The starting design is a nanobody (VHH) modelled against the MoaD protein of Pedobacter, with all three CDR loops and part of its framework lying across the target's strands and an adjoining loop. All structures and outcomes here are computational estimates, and none has been measured.

Starting nanobody: QLQLVESGGGLVQAGGSMRLSCAASRNADIIDVGWHRQAPGKQRELVAKIVLGRPSYADSVKGRFTISRDNTKNTVYLQMNSLKVEDTAVYYCAALFHDEAQFYWGQGTQVTVSS

Target: MKVEILLFGRLTEILGSTHLLLEGLADTNAVCCHLEEQFPDLKQVKYKVAVDQLIIHGNKRLTDGMTVALMPPFSGG

The two are predicted to dock like this:
Amino acid sequence: MKVEILLFGRLTEILGSTHLLLEGLADTNAVCCHLEEQFPDLKQVKYKVAVDQLIIHGNKRLTDGMTVALMPPFSGG
Amino acid sequence: QLQLVESGGGLVQAGGSMRLSCAASRNADIIDVGWHRQAPGKQRELVAKIVLGRPSYADSVKGRFTISRDNTKNTVYLQMNSLKVEDTAVYYCAALFHDEAQFYWGQGTQVTVSS
């Protein structure tokens, strides 16, 4: 099971990429925990999570081919 | 300001075809674009998307629907073939633009498939 992770703004600097392909993660909490363990500076940034273009507010199970976007606050301009 | 405008919906008989369009109000890099639908009494569901240039589809529409875009017109299309009554829904387009890190939604267009 593979999911595409889209990254924006400061998150691209922290993770070193504009997108990642991750496998074996069952839900969005697992994605966030995995990335925060590998990149501790991510814990210092507020961000929202969207799955397939829908902002989520809790934990969402993931299936193959879903897209997860980590969206920092809009910076304007 | 950025707006998305859907068009192309209407009434069609089962087995027929229909093409929906979603036009963006300005020229911008679209990173993630998709079509969603909401049937009466059901939750909105993703039907098709293009992410980083790669199209993909919900299982219920694979082989029947095709998503595409024309960057010269800032327009995304959903070609729907072999329509079924269960495809009846309001169809919405959504897009994420890189510069704004924000999803935008259209107003929706009704598709009704009669038997």

Numbering runs sequentially along each chain rather than by an antibody scheme, and residues belong to the nanobody unless marked as the target's. CDR1 meets target Leu6, Phe8 and Gln53. CDR2 forms salt bridges with target Glu4 and Asp52, CDR3 covers target Phe8 and Met71, and framework His36 and Trp105 rest against target Leu54. Each round mutates the baseline, the best design so far, and is compared with it.

What does Ala94→Asn do in CDR3, where the alanine lies against target Gln53?

Prediction: It ranks worse and is dropped. The variant cannot be placed reliably on the target, so its contacts are unknown. A larger, polar side chain may be hard to fit so close to target Gln53.

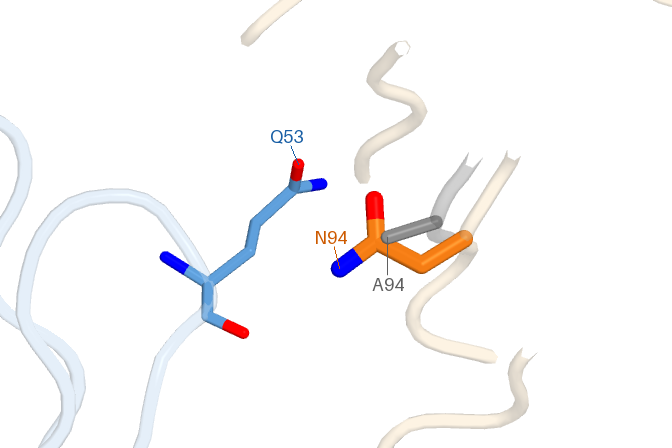
Ala94→Asn beside target Gln53, with the old side chain in gray, the new one in orange and the target in blue. Here and below, any dashes link polar atoms that lie close in one sampled model; the text counts only contacts that most of the models share.

In CDR1, Asp32 touches target Leu6 and hydrogen-bonds to target Gln53. How does Asp32→Gln compare?

Prediction: The ranking is about level, so Asp32 stays. Glutamine keeps both neighbours and reaches target Thr67, but gives up the hydrogen bond. A backbone hydrogen bond to target Gln53 also shifts from Val33 to Ala94. The gains and losses plausibly cancel.

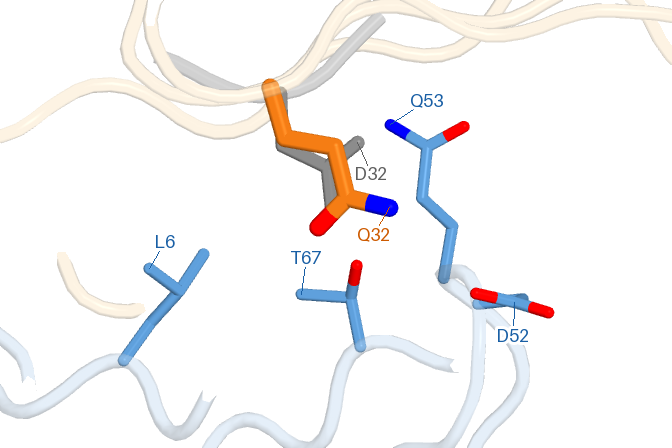
Asp32→Gln among target Leu6, Asp52, Gln53 and Thr67.

Gly34 in CDR1 only grazes target Gln53. What follows from Gly34→Tyr?

Prediction: The mutation is computed to be strongly unfavorable, and glycine is retained. No dependable binding arrangement emerges. Glycine has no side chain, and an aromatic ring here probably demands space that the target's loop occupies.

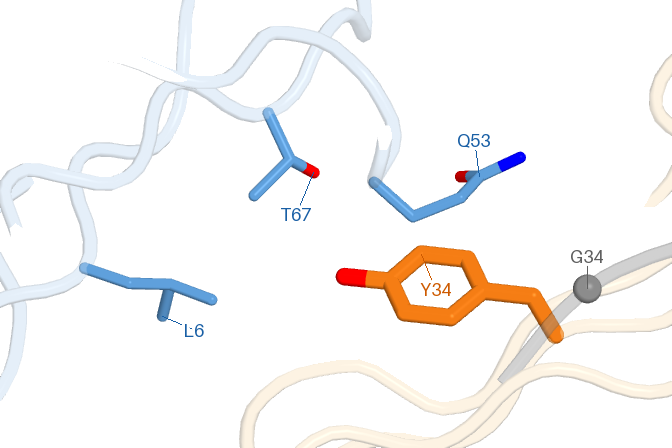
Gly34→Tyr with target Leu6, Gln53 and Thr67.

What about Val33→His + Gly34→Asn, which changes that glycine along with the valine whose backbone hydrogen-bonds to target Gln53?

Prediction: The pair ranks far worse and is set aside. Its position on the target is uncertain. Crowding at position 34 would fit the previous round, although histidine could also distort CDR1.

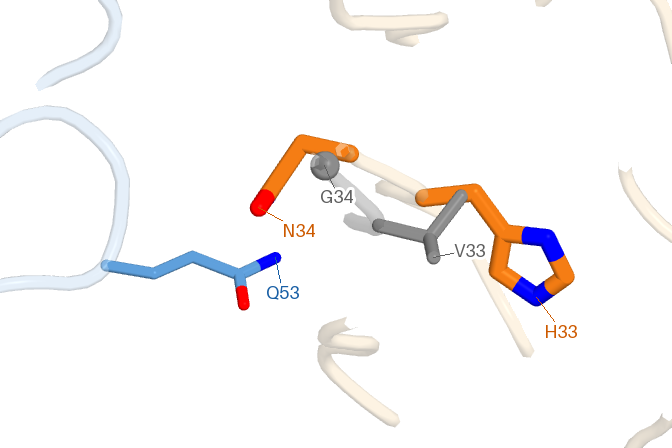
Val33→His + Gly34→Asn near target Gln53.

How does Asp32→Asn + Gly34→Leu fare, replacing both the aspartate that hydrogen-bonds to target Gln53 and the glycine that skims it?

Prediction: It is predicted to destabilize the complex greatly, and the baseline stands. Again no trustworthy pose results. Asn32 is not tested alone, but tyrosine, asparagine and leucine at position 34 all accompany large losses, suggesting that this spot has little room for a side chain.

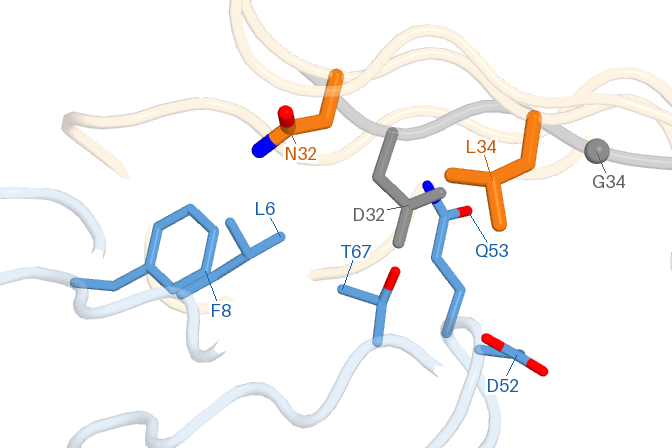
Asp32→Asn + Gly34→Leu with target Leu6, Phe8, Asp52, Gln53 and Thr67.

Leu52 in CDR2 leans on target Glu4, Leu6 and His19. What is the effect of Leu52→Ile?

Prediction: The two are roughly tied, and leucine remains. Isoleucine still meets target Leu6 and His19 but loses target Glu4. That last contact seems to matter little when a similar hydrophobic group covers the others.

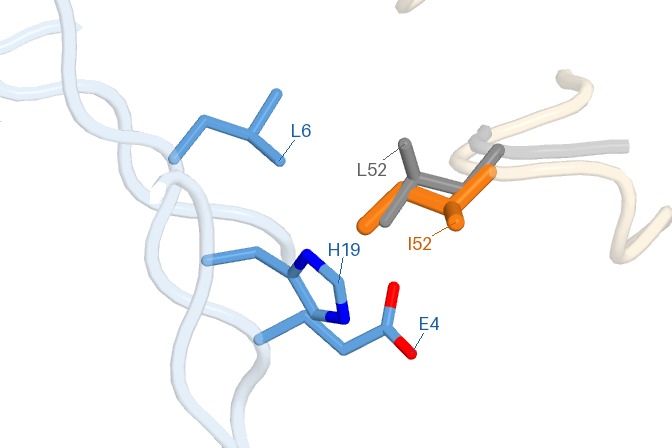
Leu52→Ile facing target Glu4, Leu6 and His19.

Phe103 in CDR3 sits against target Ala50, Gln53 and Met71. What happens with Phe103→Ile?

Prediction: This is computed to be favorable, and Ile103 enters the baseline. It keeps target Gln53 and Met71 while trading target Ala50 for Ile55. Ala101 now reaches target Met71, though Val33 loses its backbone hydrogen bond to target Gln53. The smaller, branched side chain may let CDR3 settle more snugly on this hydrophobic patch.

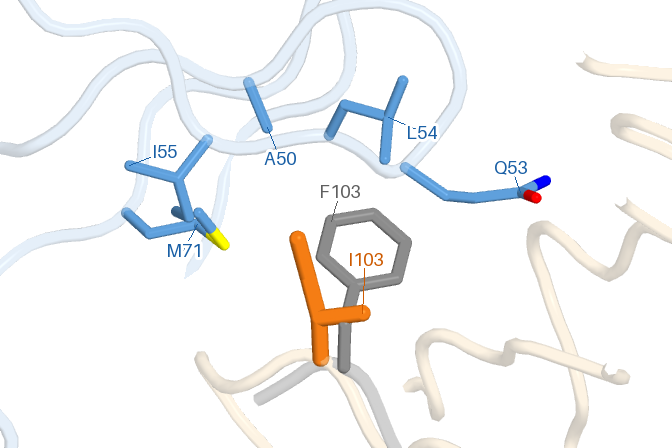
Phe103→Ile amid target Ala50, Gln53, Leu54, Ile55 and Met71.

Where does Leu52→Phe + Ile103→Thr land, given that the leucine meets target Glu4, Leu6 and His19, and the isoleucine target Gln53, Ile55 and Met71?

Prediction: It is inferior by the score, so neither mutation is kept. Phe52 loses target Glu4, while Thr103 has the same partners as isoleucine. A hydroxyl may suit that largely nonpolar patch poorly, or the ring at position 52 may fit awkwardly; this round cannot separate the two.

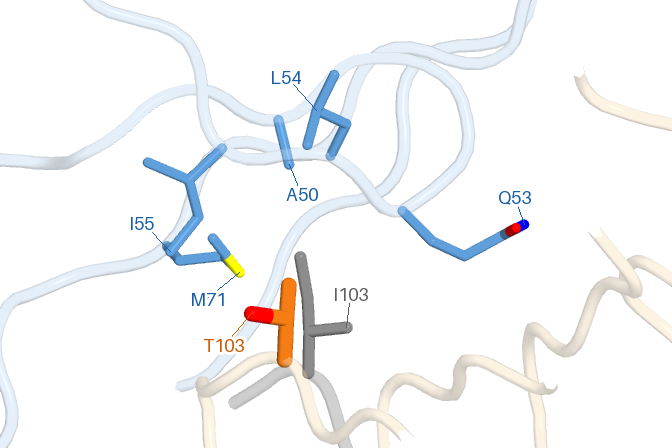
Ile103→Thr with target Ala50, Gln53, Leu54, Ile55 and Met71.

His98 and Glu100 in CDR3 each make only glancing contact with target Phe8. What comes of His98→Lys + Glu100→Asp?

Prediction: The pair ranks better, and both mutations are carried forward. The new residues remain peripheral, brushing target Phe8, with Asp100 also just reaching target Phe74. These contacts do not explain the gain, and neither mutation can be credited alone.

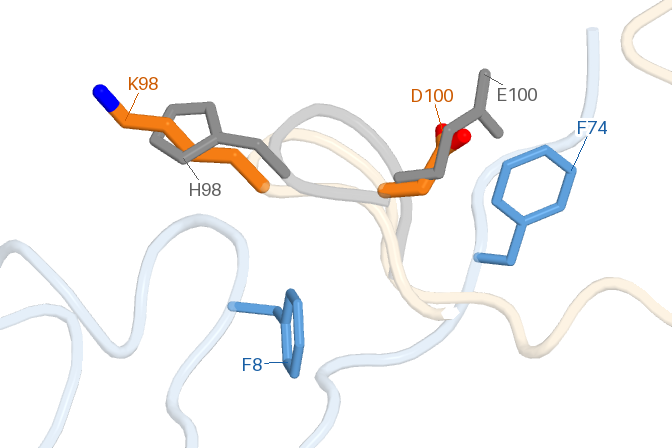
His98→Lys + Glu100→Asp near target Phe8 and Phe74.

In CDR2, Lys49 forms a salt bridge with target Asp52 and hydrogen-bonds to target Thr67 and the backbone of target Gly65. Val51 covers target Leu6 and Thr67. What does Lys49→Ala + Val51→Asn do?

Prediction: It is predicted to destabilize the complex severely and is discarded. No convincing pose is found. Alanine cannot supply lysine's charge or side-chain hydrogen bonds, and asparagine puts a polar amide where valine met a leucine, so either mutation could be responsible.

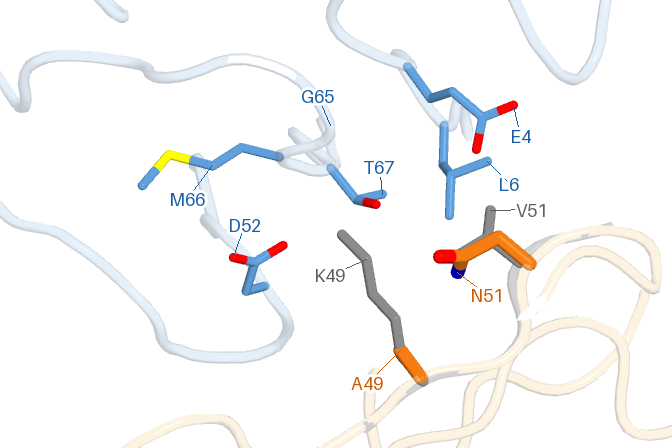
Lys49→Ala + Val51→Asn, overlaid on the earlier design's pose, with target Glu4, Leu6, Asp52, Gly65, Met66 and Thr67.

Arg54 in CDR2 makes a salt bridge with target Glu4, while Phe97 in CDR3 hardly reaches target Phe8. How does Arg54→Gly + Phe97→Arg rank?

Prediction: It ranks worse, leaving the baseline as it is. Gly54 has no lasting contact with the target, and Arg97 stays at the fringe of target Phe8. The missing salt bridge is a likely cause, although either mutation might also alter its loop's shape.

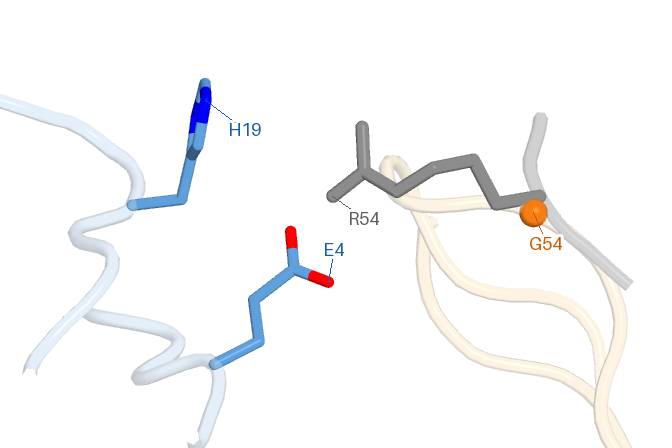
Arg54→Gly opposite target Glu4 and His19.

What does Asp100→Thr change at the edge of the interface, where the aspartate lightly brushes target Phe8 and Phe74?

Prediction: It is computed to be about neutral, and Asp100 is retained. Threonine skims target Phe74 and Ser75. Elsewhere Leu96 gains target Met71, while His36 stops nestling against target Leu54 and Ile103 loses target Ile55. A negative charge at position 100 appears dispensable.

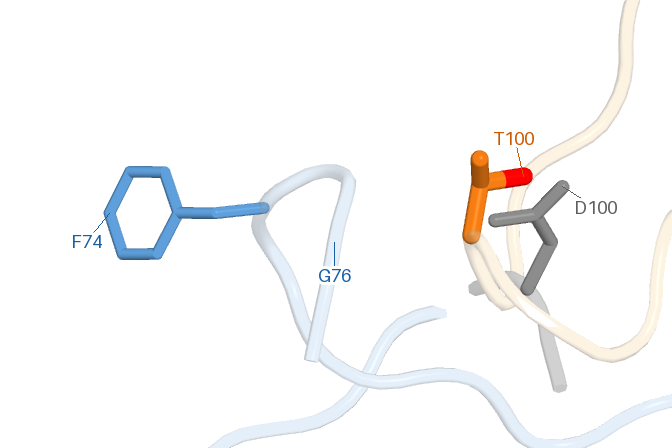
Asp100→Thr beside target Phe74 and Gly76.

Ile31 in CDR1 contacts target Phe8, and Ile103 lies among target Gln53, Ile55 and Met71. What is the result of Ile31→Val + Ile103→Trp?

Prediction: The variant is far inferior by the score and is not adopted. Its placement is too uncertain to read contacts from. Since isoleucine outranks phenylalanine at position 103, the still larger tryptophan may overfill the site, though shortening residue 31 could contribute.

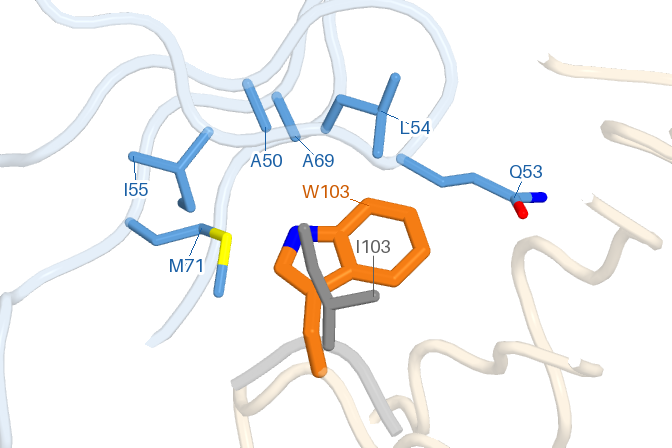
Ile103→Trp with target Ala50, Gln53, Leu54, Ile55, Ala69 and Met71.

And Arg54→Val + Ile103→Leu, which replaces the arginine paired with target Glu4 and reshapes the side chain touching target Gln53, Ile55 and Met71?

Prediction: The combination is computed to be unfavorable, so the baseline holds. Val54 finds no consistent partner, and Leu103 keeps only target Gln53. Ile31 loses target Phe8, although Leu96 gains target Met71 and Val33 regains its backbone hydrogen bond to target Gln53. The lost salt bridge and thinner hydrophobic contact probably outweigh those gains.

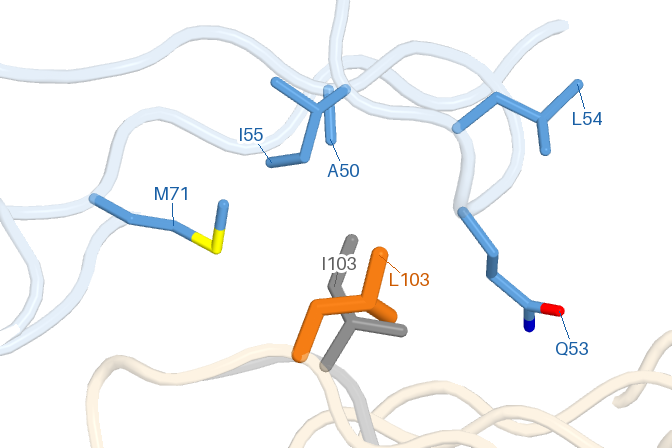
Ile103→Leu among target Ala50, Gln53, Leu54, Ile55 and Met71.

Leu96 in CDR3 rests on target Phe8 and Gln53. How does the complex respond to Leu96→Asp?

Prediction: A large destabilization is predicted, and leucine stays. The nanobody no longer takes up a well-defined position. Burying a carboxylate against an aromatic ring would strip it of water with no opposite charge in return, which likely explains the loss.

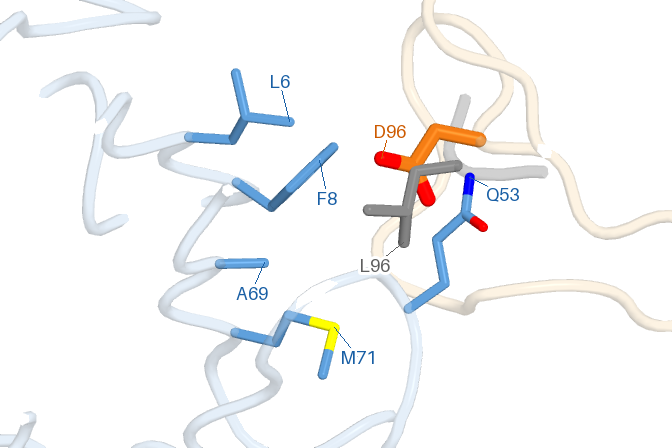
Leu96→Asp, superimposed on the earlier design's pose, with target Leu6, Phe8, Gln53, Ala69 and Met71.

Asp32 touches target Leu6 and hydrogen-bonds to target Gln53, while Gln102 in CDR3 grazes target Met71 and Phe74. What does Asp32→Met + Gln102→Tyr bring?

Prediction: It ranks far better and becomes the baseline. Met32 gives up the hydrogen bond but stretches across target Leu6, Asp52, Gln53 and Thr67, whereas Tyr102 only skims target Met71. Ala94 gains a backbone hydrogen bond to target Gln53, and Ile31 loses target Phe8. A flexible nonpolar chain may suit this surface, since polar glutamine makes similar contacts without benefit. Still, neither mutation is tested alone, so the gain belongs to the pair.

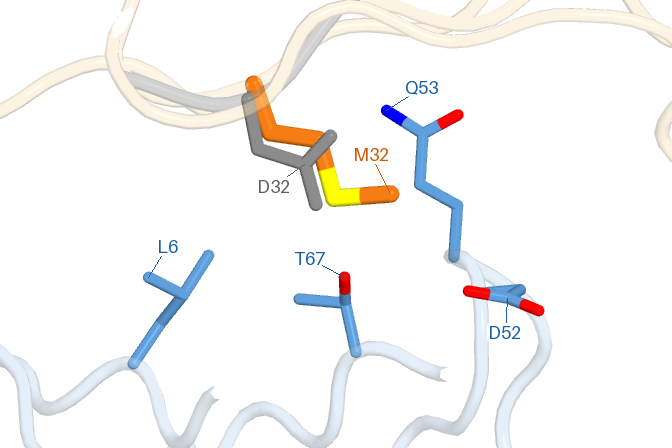
Asp32→Met with target Leu6, Asp52, Gln53 and Thr67.

Val33 now has only faint contact with target Gln53, and Ala101 tucks against target Phe8, Met71 and Pro72. What happens with Val33→Ala + Ala101→Leu?

Prediction: The pair is computed to be highly unfavorable and is left out. Ala33 remains marginal to target Gln53, Leu101 keeps target Phe8 and Pro72 but loses Met71, and Leu52 parts from target Glu4. The bulkier residue 101 may push CDR3 outward, or trimming Val33 may weaken the support beneath CDR1.

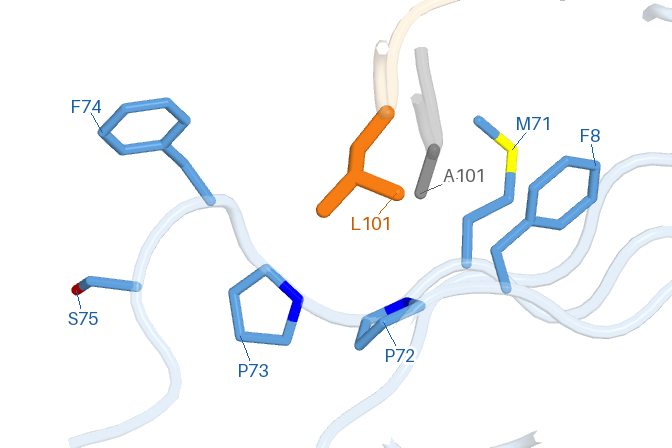
Ala101→Leu beside target Phe8, Met71, Pro72, Pro73, Phe74 and Ser75.

The best design overall carries Asp32→Met + His98→Lys + Glu100→Asp + Gln102→Tyr + Phe103→Ile. It ranks far better than the start, and its interface is predicted with confidence.

Final nanobody: QLQLVESGGGLVQAGGSMRLSCAASRNADIIMVGWHRQAPGKQRELVAKIVLGRPSYADSVKGRFTISRDNTKNTVYLQMNSLKVEDTAVYYCAALFKDDAYIYWGQGTQVTVSS

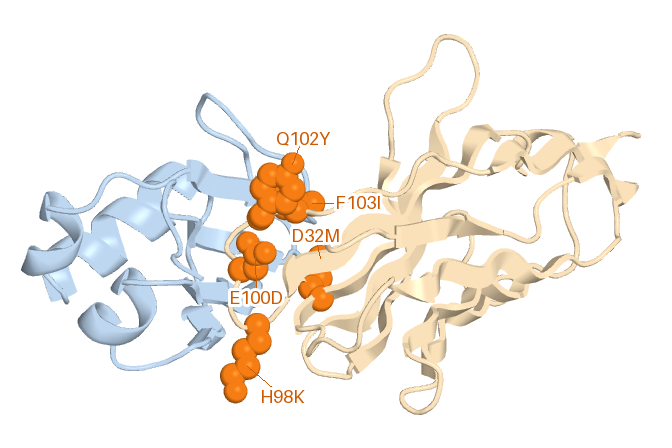
The whole final complex, with the target in pale blue, the nanobody in pale orange and the side chains that differ from the start as orange spheres.

What, then, does this target want from a binder?

The predictions favor a close fit around target Gln53, which hydrogen-bonds with His36 and makes backbone hydrogen bonds with Gly34 and Ala94. They favor keeping positions 34 and 94 small. Nearby, they prefer hydrophobic side chains of moderate size: Leu96 and Ala101 over target Phe8 and Met71, Ile103 against target Ile55 and Met71, and Val51 with leucine or isoleucine at position 52 over target Leu6. Met32 extends that cover and, together with Tyr102, gives the largest predicted gain.

The favored designs also keep Lys49 opposite target Asp52 and Arg54 opposite target Glu4, although both are changed only in paired mutations. Lys98 and Asp100 help as a pair for unclear reasons, and position 100 tolerates threonine. The predictions argue most directly against bulk at position 34, asparagine at 94 and a negative charge at 96. With less certainty, they disfavor losing either salt bridge, enlarging Ala101, or replacing Ile103 with a bulkier, more polar or differently branched side chain.